# Fitting a minibinder to PqqD

A tryptophan sits on a β-strand in the binding site of coenzyme PQQ synthesis protein D (PqqD) from Eubacteriales, the target of this 91-residue minibinder.

Target sequence: MIRKDLTIRYACGSYWIISTDVHLCTDASYHAPVMTNEAGYHIWNCLKKHFSIEETAETISGLYHISYENALQDTKEFILLLKQNGCMEEL

Starting binder: GKPFYDPNPGKLEAITIDGNKAVVIYDGEEINITVTQLSDNVYEVKDDDNTVTIKVEFIDDKPLFDSYDELIIFLVQVYLFLVQEKKKKLQ

Predicted starting complex, target first:
Amino acid sequence: MIRKDLTIRYACGSYWIISTDVHLCTDASYHAPVMTNEAGYHIWNCLKKHFSIEETAETISGLYHISYENALQDTKEFILLLKQNGCMEEL
Amino acid sequence: GKPFYDPNPGKLEAITIDGNKAVVIYDGEEINITVTQLSDNVYEVKDDDNTVTIKVEFIDDKPLFDSYDELIIFLVQVYLFLVQEKKKKLQ
Repeated sequence: MIRKDLTIRYACGSYWIISTDVHLCTDASYHAPVMTNEAGYHIWNCLKKHFSIEETAETISGLYHISYENALQDTKEFILLLKQNGCMEEL
Repeated sequence: GKPFYDPNPGKLEAITIDGNKAVVIYDGEEINITVTQLSDNVYEVKDDDNTVTIKVEFIDDKPLFDSYDELIIFLVQVYLFLVQEKKKKLQ
């Protein structure tokens, strides 16, 4: 699950996943901002809608006309990035 | 999409905001940052050594930020990220 306090904004030609909560911004596990591209933004939107990894991959596969397996890999890699940067709630 | 992350991120340790100014502790260094609005969605963000122009765009029908302080927190974090990348290029 993406942390509820995170927002996404478009600035300087990139997408930025970031918190504006002062306590989160100075937390030791927080490695924001996460700079991503349009594909990452669409994955982020799916995750915010509580899509499963499989539902997200289906959406990305259809949107970008890539195989389901490639979209699944991209989704898993993006989720790993979010976890590594402290952007995911504990499960 | 390819995930992005900063393998050696600087650490934002503290941030204090007073109007259009922010004092941050970043990797133990005190940085005094001033934000000047150049137009509706374009901001100049500067300290003693660096200046960056940040254009922030609306990406859905939601408000950009709930308060001016949240906008400043966003701009400061993007600024610090961009300044760190500039330093890496000089190496």

All structures here are modeled, and every effect on binding is an estimate that no experiment has checked.

The binder's N-terminal loop lies along target M35, T36 and N37, its fifth strand pairs with target Y10 and C12, and its helix covers target W16, I18 and T20. Each step mutates the running best, initially the starting binder.

## The loops and the start of the helix

How does K11->R rate for affinity: positive, negative or null? Null, the prediction says, so it is not kept. Both side chains hydrogen-bond from the binder's loop to the backbone of target T26. Arginine also rests against target A28, to no evident benefit.

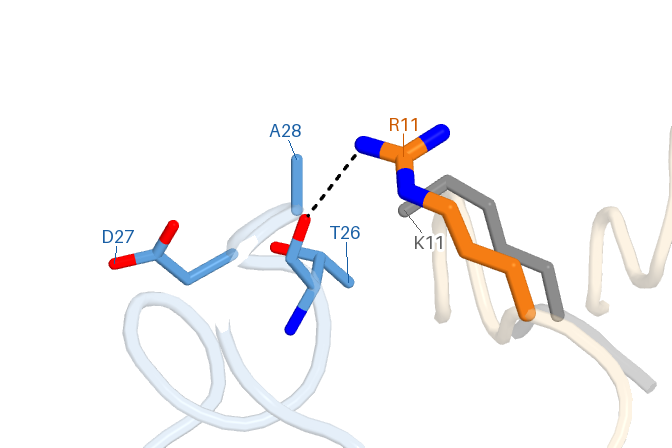
K11->R beside target T26, D27 and A28, with the old side chain gray, the new one orange and target residues blue. These views use one predicted model apiece and draw its polar contacts as dashes; the discussion ignores those that don't recur across predictions.

With L64->V, is binding tightened or loosened? Seemingly neither in the model, and leucine stays. This loop residue hydrogen-bonds to target R9 through its own backbone, which valine can do equally well.

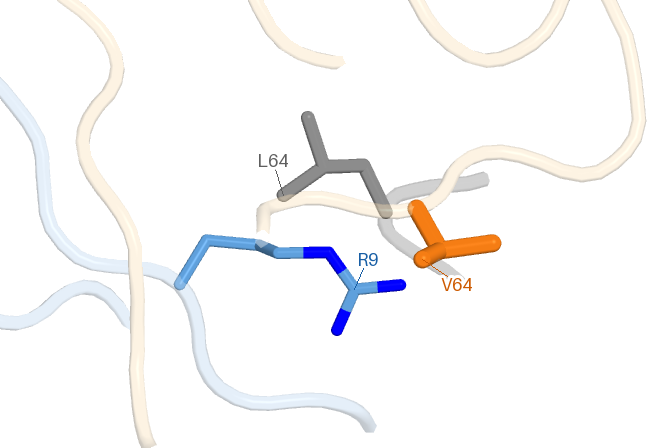
L64->V beside target R9.

Is binding preserved, improved or reduced following G1->S and P7->A? It is predicted to improve, and both mutations enter the running best. Glycine only grazes target N37 and A39, whereas serine settles against target Y64. Farther along the loop, proline has no steady contact, and alanine brushes target P33 and N85. Replacing glycine and proline changes which backbone shapes are accessible and may help seat the loop, but neither mutation can be credited alone.

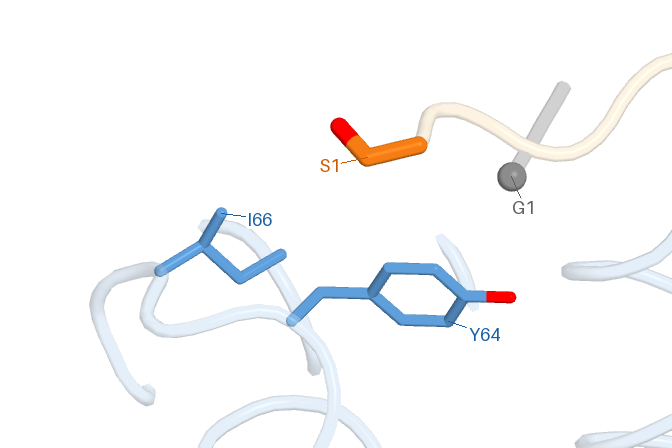
G1->S near target Y64 and I66, with the old binder laid onto the new pose.

Does the E70->R variant enhance binding? No, computed binding is about the same, and glutamate stays. Both helix residues lie against target T20, and arginine adds hydrogen bonds to its backbone and side chain. These may only repay the cost of displacing water.

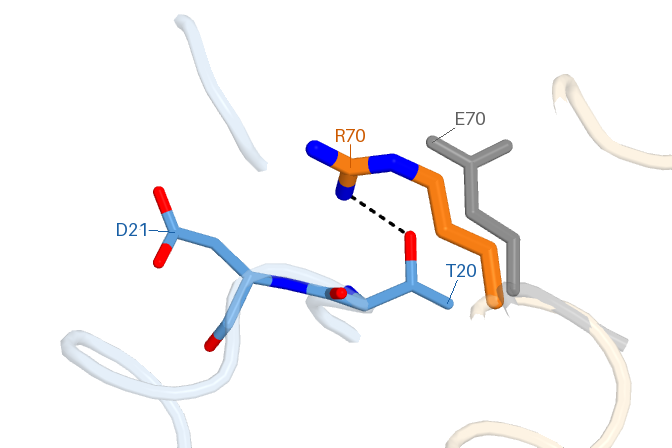
E70->R beside target T20 and D21.

Is the variant with K2->H and L64->Y a poorer binder than the running best? No, it is predicted to be equivalent, and neither mutation is kept. Histidine retains lysine's backbone hydrogen bond to target N37 and adds a bond to target D74. Tyrosine loses leucine's packing against target R9 but keeps the backbone bond, again suggesting that the side chain at binder position 64 matters little.

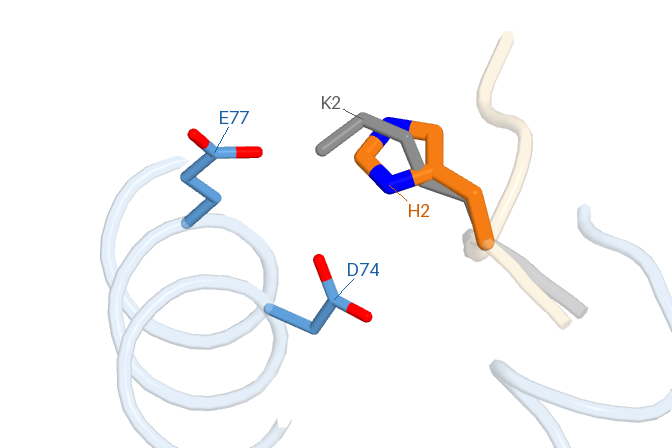
K2->H beside target D74 and E77.

Which binds more strongly, the variant with L64->M and I73->F or the running best? The running best, by prediction, so it stands. Methionine reproduces leucine's contacts with target R9. On the helix, isoleucine touches target T20, while phenylalanine spreads across target S19, T20, D21, V22 and C25. Binder L12 also gains contact with target C25, and binder D60 a hydrogen bond to target Y41. The ring may fit this largely polar stretch poorly despite the added contacts, though the paired mutations leave the cause open.

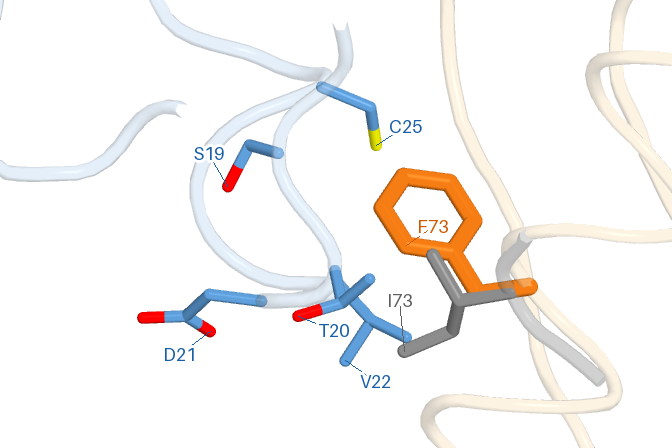
I73->F among target S19, T20, D21, V22 and C25.

## The paired strand and the N-terminal loop

Is V56->W positive, negative or null for affinity? Most likely null, as modeled, and valine remains. Either residue on the fifth strand only skims target Y10 and A11, so the large indole adds no real packing against the target.

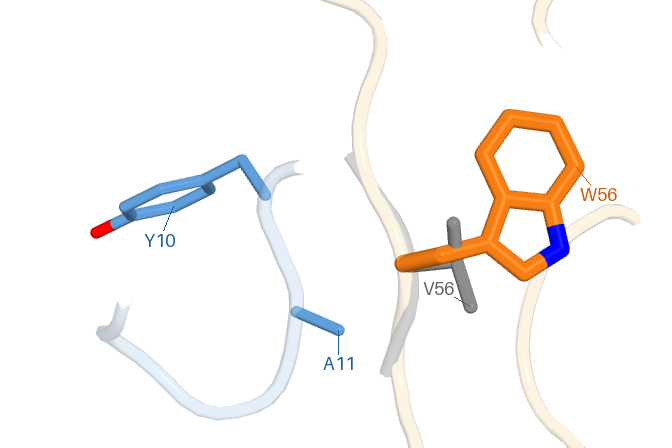
V56->W near target Y10 and A11.

With Y5->M, is binding tightened or loosened? Tightened, by the look of the model, and methionine is carried forward. Tyrosine at this loop position contacts target V34 and L81. Methionine keeps both and also reaches F78, L82 and N85 on a target helix. Its flexible, nonpolar chain probably follows this mostly hydrophobic surface better than a rigid ring does.

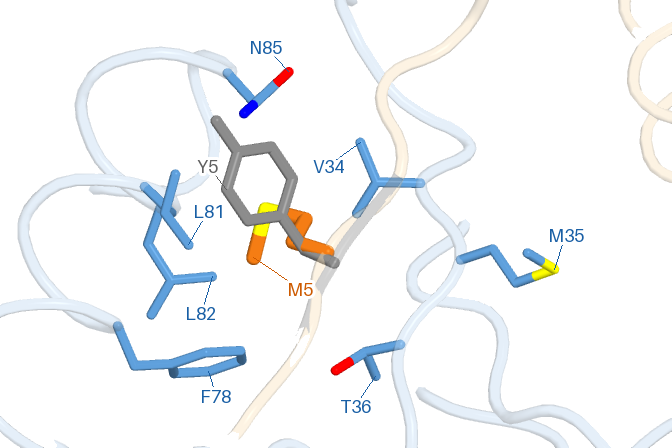
Y5->M among target V34, F78, L81, L82 and N85.

Following D6->R and D69->K, is binding preserved, improved or reduced? Improved, according to the prediction, and both join the running best. Binder residue 6 keeps the same backbone pairing and packing with target M35. On the helix, D69 has no stable contact, and lysine just reaches target V22. These contacts hardly explain the gain. Trading two negative charges for two positive ones may suit acidic target residues, but the share of each mutation is unknown.

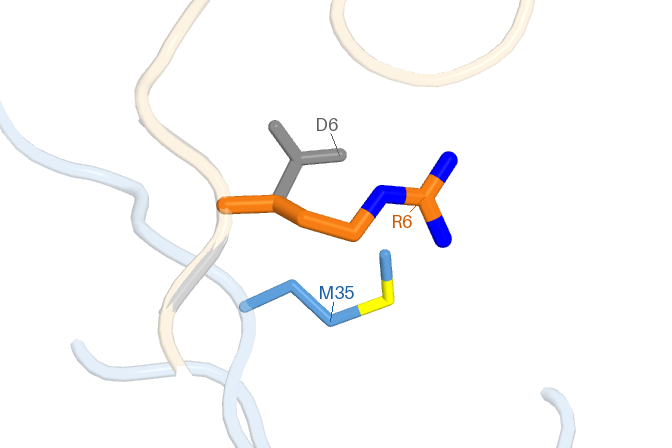
D6->R beside target M35.

Does the variant with M5->Y and Q77->Y enhance binding? No, it greatly reduces predicted binding and is dropped. Tyrosine at binder position 5 contacts target F78 and L81 and bonds to the backbone of target D74, but gives up target V34, L82 and N85. On the helix, tyrosine at 77 keeps target I18 and P33 and adds A32, yet loses glutamine's hydrogen bonds to target Y30 and the S19 backbone. Contacts shift elsewhere too. Undoing the favorable methionine probably costs something, and the lost glutamine bonds may add to it.

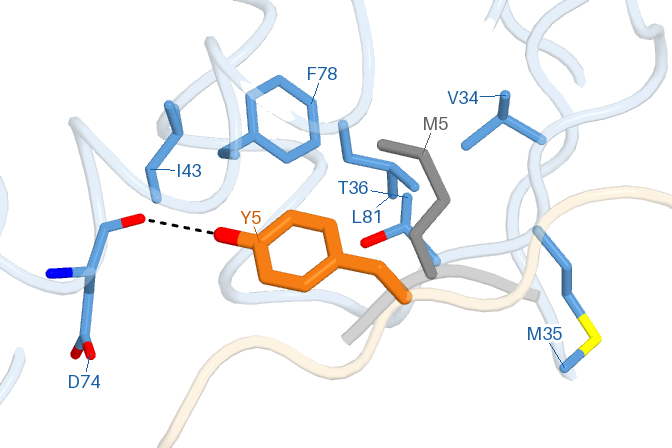
M5->Y among target V34, D74, F78 and L81.

Is the L12->I variant a poorer binder than the running best? Yes, it is predicted to be poorer, so leucine stays. Leucine in this loop rests on target T26, while isoleucine makes only glancing contact with target C25 and T26. Branching next to the backbone may reposition the loop, and new target contacts from binder F4, N8 and K11 do not compensate.

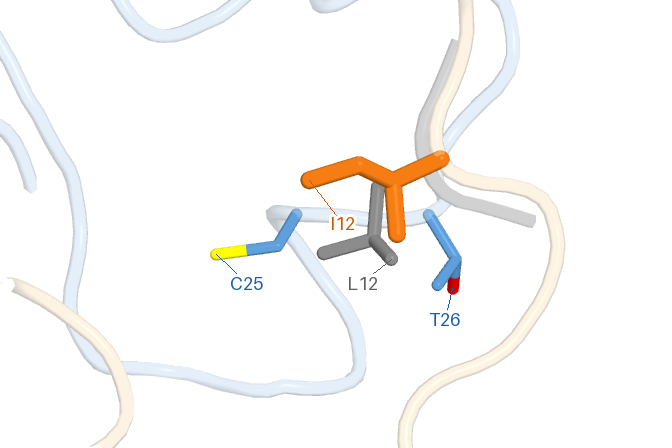
L12->I near target C25 and T26.

Which ranks as the stronger binder, the variant with K55->E and K62->S or the running best? The running best is computed to be stronger and is retained. Binder strand residue 55 pairs its backbone with target C12 either way, and loop residue 62 has no lasting target contact before or after. The contacts offer no explanation, though the loss of positive charge might.

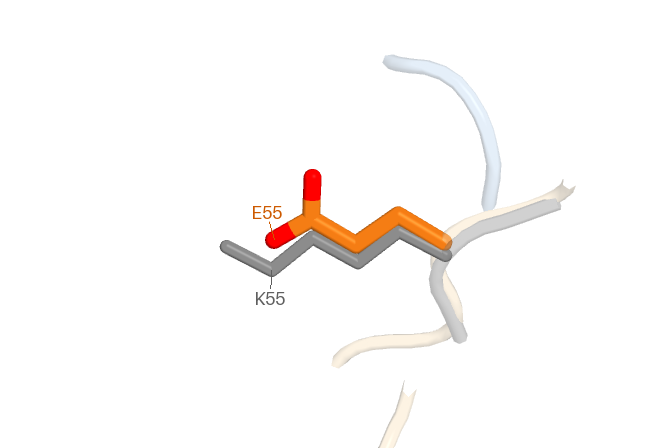
K55->E, with no target residue close enough to be drawn.

## The helix face and the N-terminus

How do F4->N and F81->A together rate for affinity: positive, negative or null? Negative, the model suggests, and both are discarded. In the loop, asparagine preserves the backbone bonds to target T36 and N37 and adds a bond to the N37 backbone, but stops packing against T36. On the helix, F81 spans target W16, P33 and M35, whereas alanine reaches only W16. Losing either ring's nonpolar coverage could account for the result.

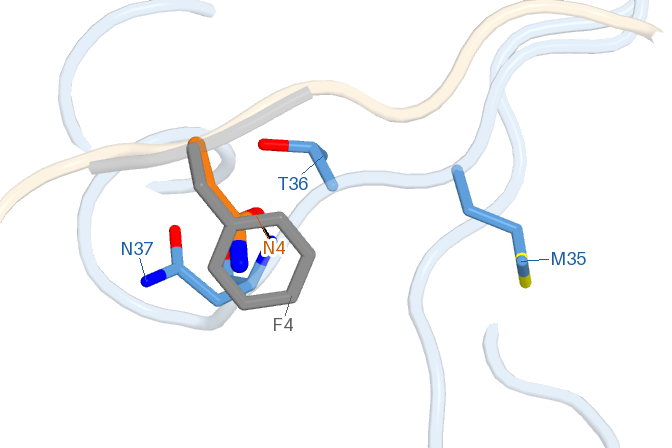
F4->N beside target M35, T36 and N37.

With S1->F and M5->Q, is binding tightened or loosened? Loosened, in the prediction, so the running best is unchanged. Phenylalanine keeps the terminal contact with target Y64 and adds target I66. Glutamine still lies against target V34, F78, L81 and L82, and forms hydrogen bonds to target N85 and the F78 and L82 backbones. Burying a polar amide there may cost more than those bonds return. However, the effect of S1->F cannot be separated, and binder L12 also loses its contact with target T26.

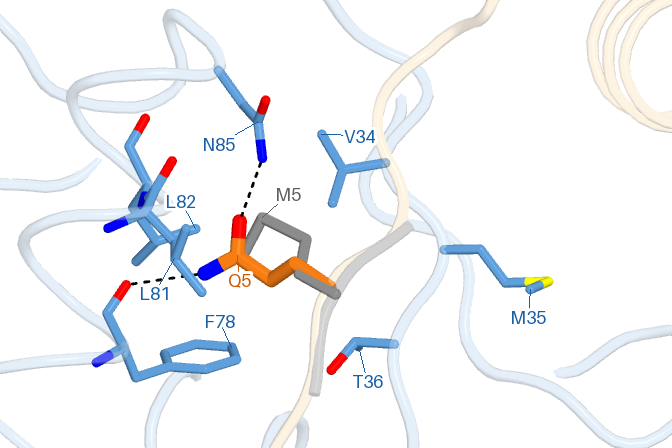
M5->Q among target V34, F78, L81, L82 and N85.

Is binding preserved, improved or reduced following F81->I and L82->V? Sharply reduced, as computed, and neither is kept. Both helix positions still touch target W16, and isoleucine retains target P33, but the contact with target M35 is gone. The N-terminal loop's contacts also shift, with binder M5 leaving target N85. Smaller, β-branched residues may cover the tryptophan less well and generally favor helices less, so either mutation could contribute.

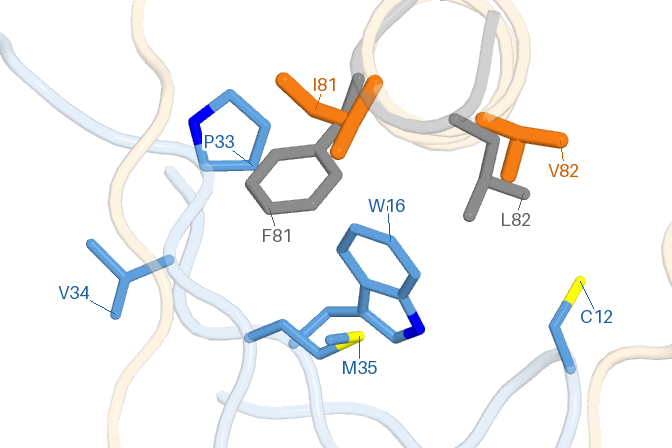
F81->I and L82->V near target W16, P33 and M35.

Does the I73->W variant enhance binding? No, predicted binding falls steeply, and isoleucine stays. Isoleucine on the helix now lies against target T20 and V22. Tryptophan keeps V22, reaches target C25 and bonds to the backbone of target S19, but loses T20. Binder K11 and L12 also lose their contacts with target D27 and T26, and binder P3 with target F78. Together with the earlier phenylalanine variant, this suggests that a bulky ring disturbs the fit here.

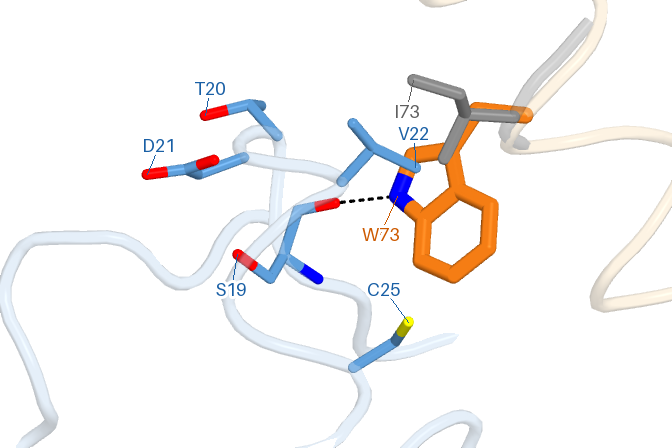
I73->W among target S19, T20, D21, V22 and C25.

## The whole interface

The overall best design carries G1->S, Y5->M, D6->R, P7->A and D69->K. It is predicted to bind far better than the start, and its interface is modeled with confidence.

Final binder: SKPFMRANPGKLEAITIDGNKAVVIYDGEEINITVTQLSDNVYEVKDDDNTVTIKVEFIDDKPLFDSYKELIIFLVQVYLFLVQEKKKKLQ

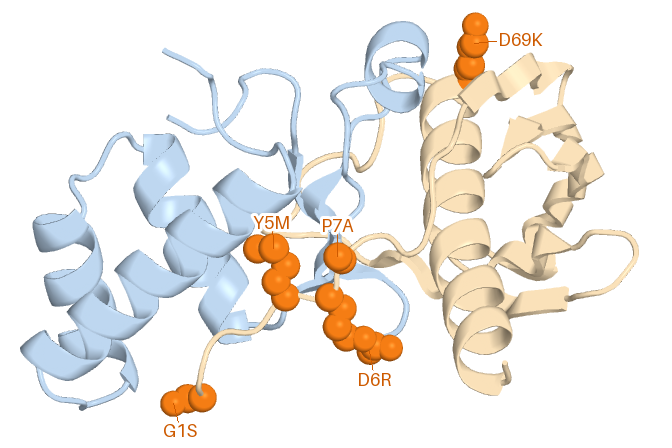
The final complex, with the target pale blue, the binder pale orange and side chains that differ from the start as orange spheres.

The predictions favor an N-terminal loop whose backbone bonds to target M35, T36 and N37, with a flexible, nonpolar methionine at binder position 5 against target V34, F78, L81 and L82. They prefer leucine to isoleucine at binder position 12. Binder positions 55, 57 and 64 supply backbone bonds to target C12, Y10 and R9, and position 64 tolerates different side chains.

On the binder helix, they favor a compact hydrophobic residue at 73. Paired mutations also point, less directly, to a hydrogen-bonding glutamine at 77, to phenylalanine and leucine at 81 and 82 over target W16, and to a more positive overall charge. They argue against aromatic bulk at 73, tyrosine at 5 and, more tentatively, a polar residue at 5 or smaller side chains over target W16. Extra contacts alone are no reliable sign of better predicted binding.